Nanobody edits against a cyanobacterial CheW-like domain

The target is a CheW-like domain-containing protein from Cyanophyceae, and the sequence here may be one domain of it. The site is made mostly of beta strands, which offer backbone hydrogen bonds and hydrophobic side chains alongside charged residues. All structures and changes in binding below are computed, not measured.

Target sequence: MKSSAIALRSIPEQLGQVYLKFDLGAKVPVVVPMNYVREAISRSLQQLTPMPDMPPYVLGLMHRQAQVMWAIDLAQLLEVGSINAHLAEQDFIILRVGSTSFAIAVHQIHGSTWLSAEEIQPSLSHAAGRFSHYLSGCVLKKQEVMFVLDAEAIVQSPNFQRTESF

Starting nanobody (VHH) sequence: QVQLVESGGGVVQPGRSLRLSCAASGFSFSVLDMGWYRQAPGKQRELVASISHSGSDINYADSVKGRFTISRDNSKNTMYLQMNSLKPEDTAVYYCATLIWDPDDDLEPAHWGQGTQVTVSS

Folding the sequences together gives this model.
Amino acid sequence: MKSSAIALRSIPEQLGQVYLKFDLGAKVPVVVPMNYVREAISRSLQQLTPMPDMPPYVLGLMHRQAQVMWAIDLAQLLEVGSINAHLAEQDFIILRVGSTSFAIAVHQIHGSTWLSAEEIQPSLSHAAGRFSHYLSGCVLKKQEVMFVLDAEAIVQSPNFQRTESF
Amino acid sequence: QVQLVESGGGVVQPGRSLRLSCAASGFSFSVLDMGWYRQAPGKQRELVASISHSGSDINYADSVKGRFTISRDNSKNTMYLQMNSLKPEDTAVYYCATLIWDPDDDLEPAHWGQGTQVTVSS
């Protein structure tokens, strides 16, 4: 018995685009379009350069391969929790929007998945505050609500725009 | 600009070893599940081995279990396939691929390399 599925994987007309799935702990699953995703790495928080006068969700500056970028506690930005500062290593996803790279701290990465545009609900009427501001929609799948991260909104936020002042 | 480039193929005698490499660029290797496939002449492409993005979940086809070892080095954006005790039946073009979860929670190949030929003959 042969188990090839090659034809379905190239450019299937009926499938949506690819998303990276991760969570922020406490049953907060999040997806982000793969085109924004550059890398996943683990780093000690002590390797970040802390910066004064930044919001609590800004962890500091990360240095990677001759680049410097902001590292953000995404759970704290979205007001759904915070990272455990006592862990020896913290998982990060490096995102890129245009010419801007930044890192988001996450709890666990779950791999890639296909999502069609029809599965994405653009309204987040149940969410409030920063949660709805940085999310572009949600997906209900197998009785799980997955939230779609708006990486563009993060880069356009007032605190993120201040990185150009340094 | 996803690119996967296999290397390490060649012609070897039965019982010998080869190590294949898959170099990835233009995308987020460290977040993707990966696999090795092979296609023998006149046959369909089949899964040989798979490895999760973290390296924690590994699966092998029954025909290679115990002889082949898949691994990855996320710091080098590279996946490997160590092929020991090669048999003539292992002769095929070997491809690396990214693996994507489809809507039914099946793990399926999405992006492919160009392939590298492995020939096992006396």

In the starting model, the binder's CDR1 hydrogen-bonds to the target backbone through Ser28 and Ser30, while its Val31 sits against target Leu20, Met34, Val37 and Ala40. CDR2 contributes His53. CDR3 runs along the target strand from Ser112 to Trp114 and forms salt bridges beyond it.

The first mutant, I100Y, replaces a CDR3 isoleucine that lies against target Val18, Ser112, Thr113 and Trp114. When introduced into this binder, the edit is predicted to impair binding. No reliable pose emerges, so it is only an inference that the ring is too bulky here. The starting design remains the running best.

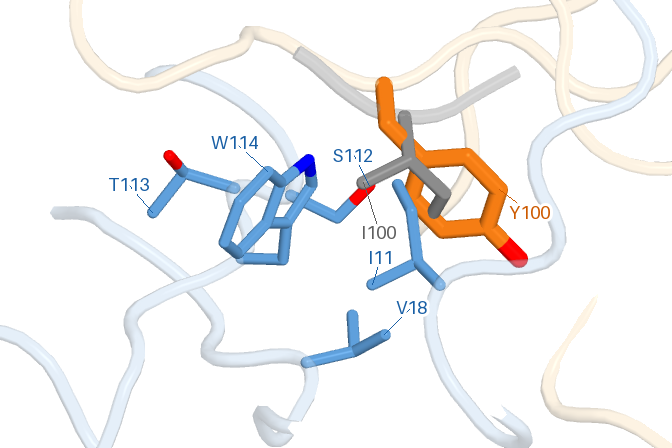
I100Y near target Val18, Ser112, Thr113 and Trp114, with the old side chain gray, the new one orange and target residues blue. Each close-up shows one of several predicted models, with close polar atoms joined by dashes; some don't hold up in repeat predictions, and the text doesn't count them.

I100M+D105W+E108D changes the same isoleucine and two CDR3 acids, Asp105 and Glu108, which form salt bridges with target Lys142 and Arg9 respectively. Predicted affinity for the target: worsened. The mutant cannot be placed with confidence. Tryptophan cannot keep a salt bridge, but any of the edits could be responsible.

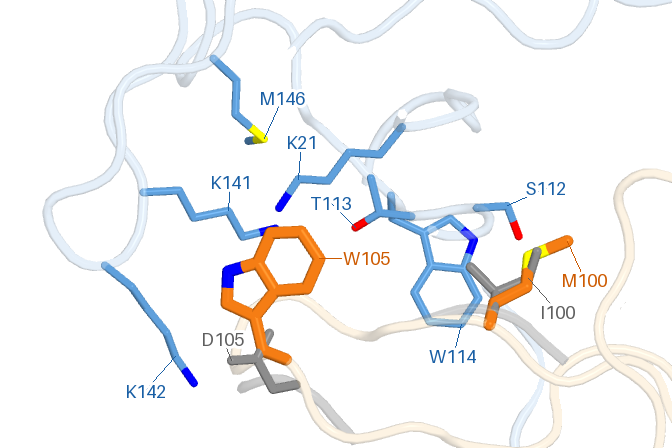
I100M+D105W with target Ser112, Trp114, Lys141 and Lys142.

P103Y replaces a CDR3 proline that only grazes target Trp114, Lys141 and Lys142. Set against the running best, the mutant shows far superior predicted binding. Tyr103 hydrogen-bonds to the backbone of target Leu15 and rests against target Trp114, Leu115, Ser116 and Glu119. The gain may come from these contacts or from freeing the loop of proline's backbone constraint. P103Y is carried forward.

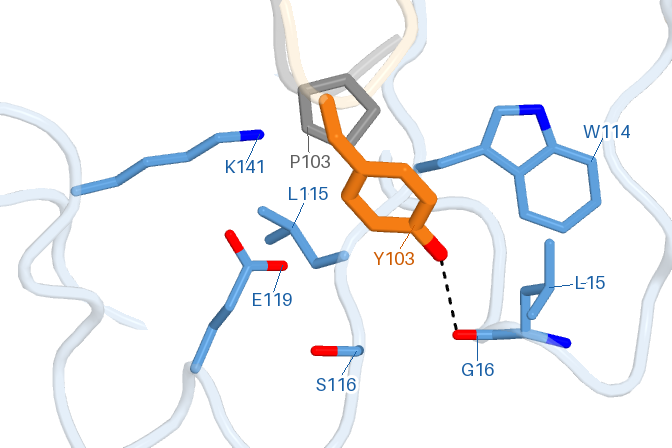
P103Y with target Leu15, Trp114, Leu115, Ser116 and Glu119.

L32R+D33S+D105G alters three residues now in light contact: CDR1 Leu32 with target Met34 and Ser112, Asp33 with target Gly111, and Asp105 with target Lys142. Together, the edits are predicted to impair binding severely. Without a dependable pose, the contacts cannot explain so large a loss.

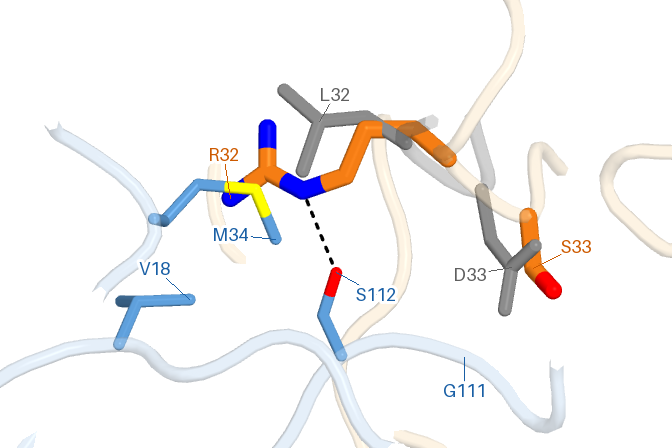
L32R+D33S with target Val18, Met34, Gly111 and Ser112.

L32H changes only the leucine that brushes target Met34 and Ser112. Computed affinity: worsened. His32 leans on target Met34 and binder Leu99 gains a backbone hydrogen bond to target Ser112, but binder Ser28 loses its bond to the backbone of target Arg38. The more polar ring may disturb how CDR1 sits.

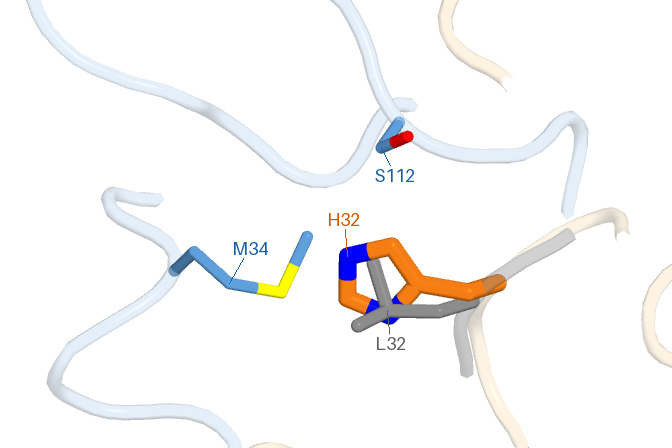
L32H with target Met34 and Ser112.

Y103P+D106R+A110L removes the tyrosine that contacts target Leu15, Trp114 to Ser116 and Glu119. It also replaces Asp106, which touches target Lys2, and Ala110, which skims target Ser10 and Trp114. Against the running best, modelled binding is far inferior. In a shifted pose, Pro103 meets target Lys141 and Lys142, Leu110 reaches target Ile11, and Arg106 has no lasting partner. Binder Trp101 loses its backbone pairing with target Trp114 and its packing against target Thr113. The restored proline is a plausible cause, though it is not isolated here.

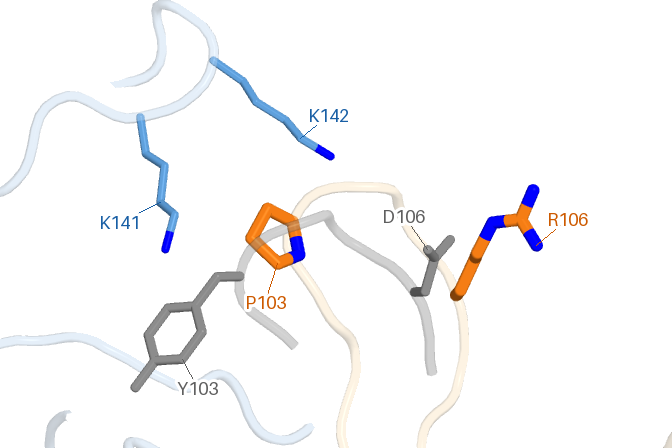
Y103P+D106R with target Lys141 and Lys142, the old binder laid onto the new pose.

W101Y edits a CDR3 residue whose backbone hydrogen-bonds to target Ser112, Thr113 and Trp114, and which packs against the first two. When introduced into this binder, it improves predicted binding. Tyr101 keeps the backbone bonds and the packing with target Thr113, while binder Tyr103 loses touch with target Glu119. The smaller ring may fit more easily beside the strand, although no new contact accounts for the gain. The running best now carries W101Y+P103Y.

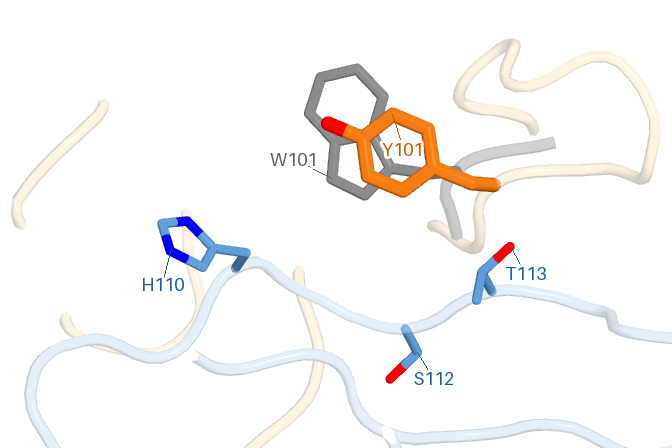
W101Y with target His110, Ser112 and Thr113.

D105P removes an aspartate that now forms salt bridges with target Lys141 and Lys142. Expected affinity: much worsened. Pro105 makes no stable contact, and the binder adopts a different pose. Both the lost charge pairing and the restricted backbone could contribute.

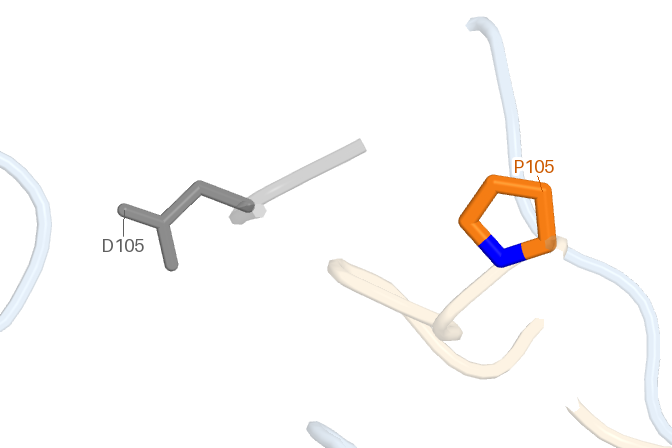
D105P, with the old binder laid onto the new pose and no target residue close enough to draw.

S28G removes the CDR1 hydroxyl that bonds to the backbone of target Val37 and Arg38. The mutant's predicted binding is about level with that of the running best. The pose shifts, Gly28 only grazes those residues, and binder Phe27 gains contact with target Met34, which may offset the lost bonds. The edit is not kept.

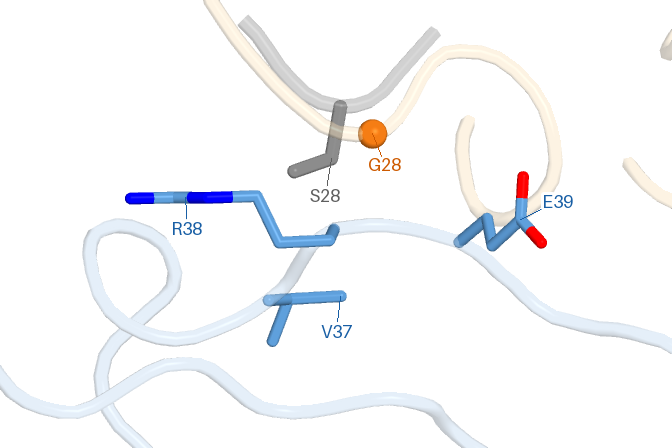
S28G with target Val37, Arg38 and Glu39.

D105G+E108Y+P109A replaces the aspartate paired with target Lys141 and Lys142, plus two CDR3 residues currently without steady contacts. In this binder, the combination greatly impairs computed binding. Tyr108 hydrogen-bonds to target Arg9 and Ala109 brushes it, but Gly105 has no partner. The pose shifts, and although contacts form elsewhere, binder Ile100 and Tyr101 both lose their hold on target Ser112. The new contacts apparently cannot make up for the lost salt bridges and loosened strand pairing.

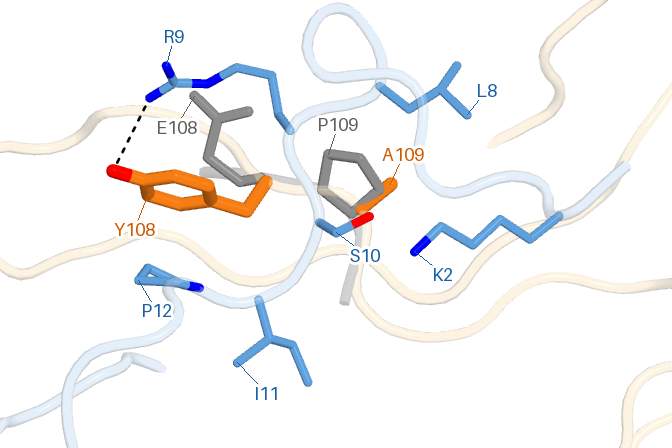
E108Y+P109A with target Leu8, Arg9, Ser10 and Ile11.

Y101F takes the hydroxyl off the tyrosine that pairs with target Ser112 and Trp114 and lies against target Thr113. Predicted affinity: maintained. Phe101 makes the same contacts, and binder Trp112 picks up target Leu8. The hydroxyl seems dispensable, but the running best keeps Tyr101.

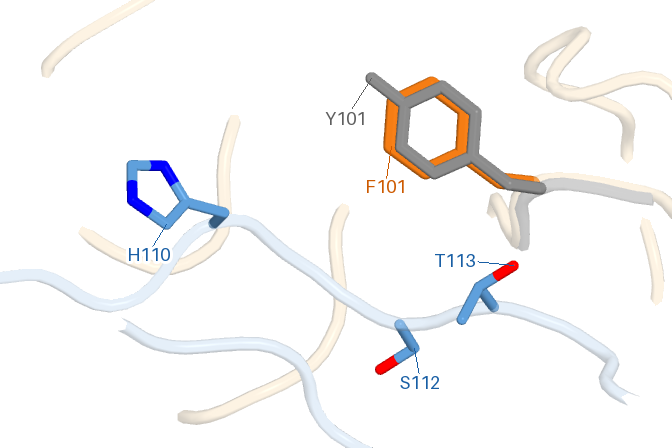
Y101F with target His110, Ser112 and Thr113.

Y103S shrinks a residue that covers target Leu15, Trp114, Leu115 and Ser116 and hydrogen-bonds to target Gly16 and Lys141. Set against the running best, its modelled binding is essentially indistinguishable. The pose shifts, and Ser103 merely brushes target Lys141. This suggests that the earlier gain from P103Y owes more to losing proline than to the ring's packing. Tyr103 stays.

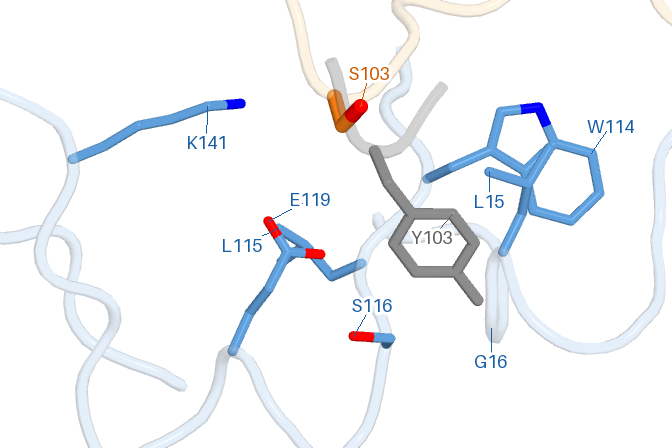
Y103S with target Leu15, Gly16, Trp114, Leu115, Ser116 and Lys141.

S28F+I100M+D105R changes the serine bonded to target Val37 and Arg38, the isoleucine against target Val18 and Ser112 to Trp114, and the aspartate paired with the target lysines. Introduced together, the edits sharply impair predicted binding. No trustworthy pose results. Arginine could be repelled by the lysines, but its effect cannot be separated from the others.

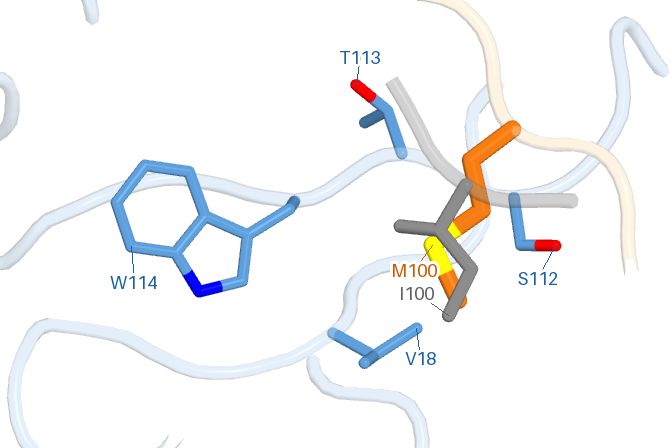
I100M with target Val18, Ser112, Thr113 and Trp114.

H53L replaces the CDR2 histidine resting on target Ile109. Computed affinity: maintained. Leu53 rests on the same residue in a shifted pose, so this contact probably does not depend on histidine's polar groups. His53 is retained.

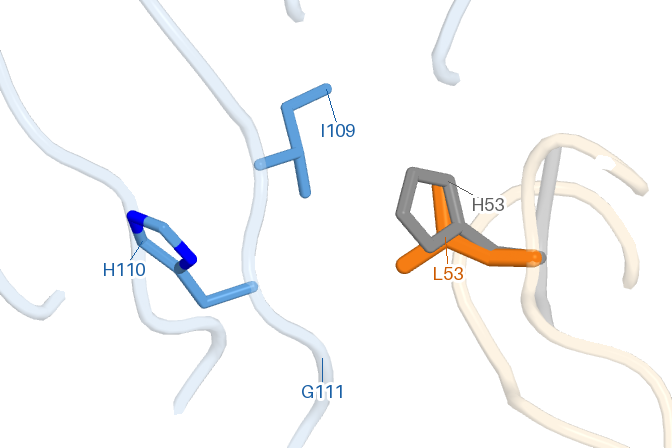
H53L with target Ile109, His110 and Gly111, the old binder laid onto the new pose.

S30N enlarges the CDR1 residue that hydrogen-bonds to the backbone of target Ala40. Compared with the running best, its predicted binding is inferior. Asn30 keeps that bond and adds packing against target Glu39 and Ala40, but the pose shifts. The longer side chain may make the bond only by displacing the loop.

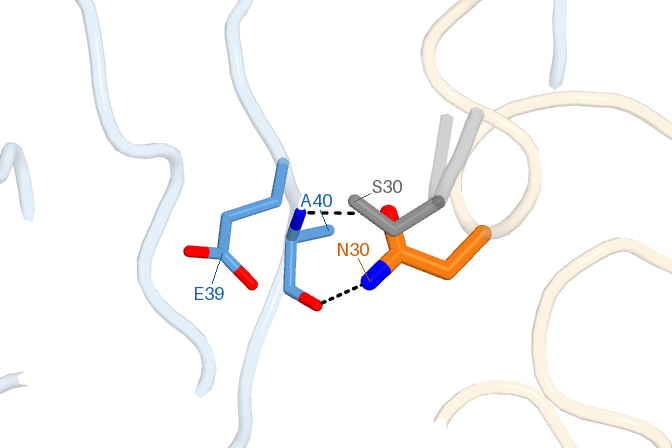
S30N with target Glu39 and Ala40.

H53A+L107Q+E108W trims the histidine on target Ile109 and changes two CDR3 residues that lack lasting contacts. In this binder, the edits are expected to impair binding. Ala53 and Trp108 hold nothing steadily, and Gln107 only skims target Ser3. As the pose shifts, binder Tyr103 moves from target Trp114, Leu115 and Ser116 to target Glu119 and Val139. Losing the CDR2 contact may contribute, though it is not tested alone.

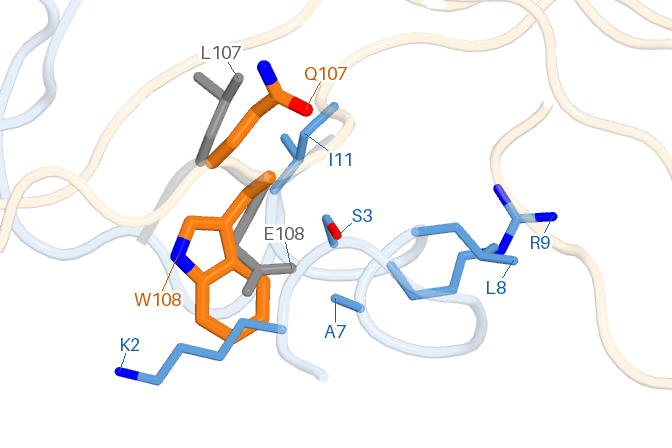
L107Q+E108W with target Lys2, Ser3, Leu8 and Arg9.

Y103F+D105P+E108Y edits the tyrosine lying over target Leu15 and Trp114 to Ser116, the aspartate bridging target Lys141 and Lys142, and the unengaged Glu108. Predicted affinity: much worsened. The model gives no reliable placement. D105P causes a large predicted loss by itself and could be enough to explain this one.

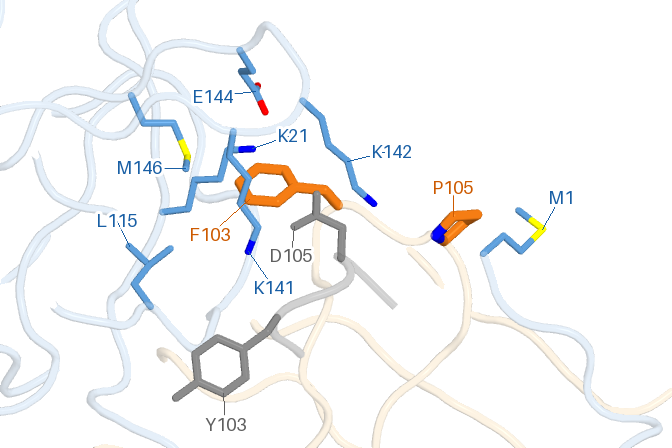
Y103F+D105P with target Leu115, Lys141 and Lys142, the mutant laid onto the earlier design's pose.

F27P+S28G+A110Y replaces Phe27 and Ala110, neither in steady contact, and the serine bonded to the backbone of target Val37 and Arg38. Set against the running best, the mutant shows superior computed binding. In a shifted pose, Pro27 packs against target Arg38, Gly28 pairs with that residue backbone to backbone, and Tyr110 covers target Val18 and Trp114. Binder Asp104 loses a backbone bond to target Lys142. S28G alone is about neutral, so the gain probably needs the reshaped CDR1, the added aromatic packing, or both. All three edits are kept.

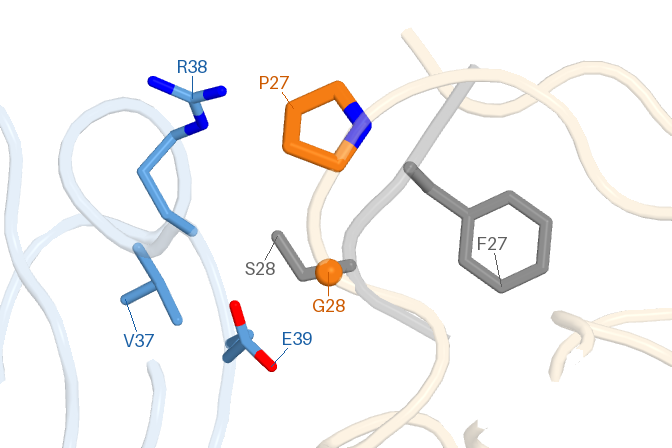
F27P+S28G with target Val37, Arg38 and Glu39.

The overall best design is F27P+S28G+W101Y+P103Y+A110Y. Its predicted binding is far better than that of the start, and its interface is modelled with confidence.

Final sequence: QVQLVESGGGVVQPGRSLRLSCAASGPGFSVLDMGWYRQAPGKQRELVASISHSGSDINYADSVKGRFTISRDNSKNTMYLQMNSLKPEDTAVYYCATLIYDYDDDLEPYHWGQGTQVTVSS

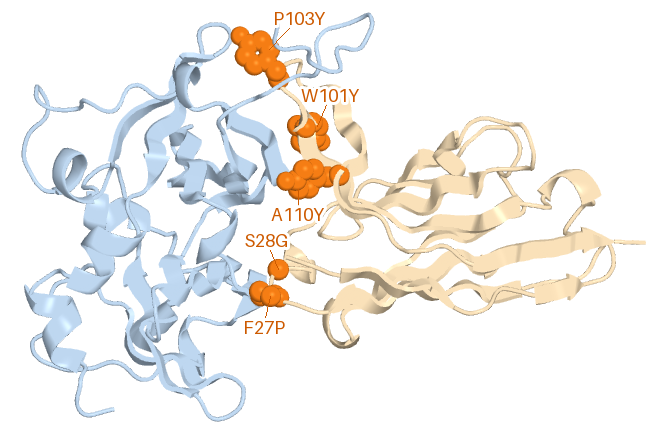
The whole final complex, with the target pale blue, the binder pale orange and side chains that differ from the start as orange spheres.

The predictions favor a binder that hydrogen-bonds to this target's backbone through both CDR3 and CDR1. In CDR3, position 101 pairs with the target strand from Ser112 to Trp114, with tyrosine or phenylalanine preferred to tryptophan. Binder Ile100 covers target Val18 and Trp114, and position 103 accepts tyrosine or serine. In CDR1, the favored arrangement is a small hydrogen-bonding serine at 30, the unvaried Val31 on the hydrophobic patch, and leucine rather than histidine at 32. Binder Pro27, Gly28 and Tyr110 are favored as a set, and either histidine or leucine at 53 can rest on target Ile109.

The predictions disfavor proline at binder positions 103 and 105, tyrosine at 100, asparagine at 30, and extra peripheral contacts that come at the cost of strand pairing. They also support keeping binder Asp105: every mutant that replaces it fares worse, although only D105P does so alone and its salt bridges are not among the final model's steady contacts.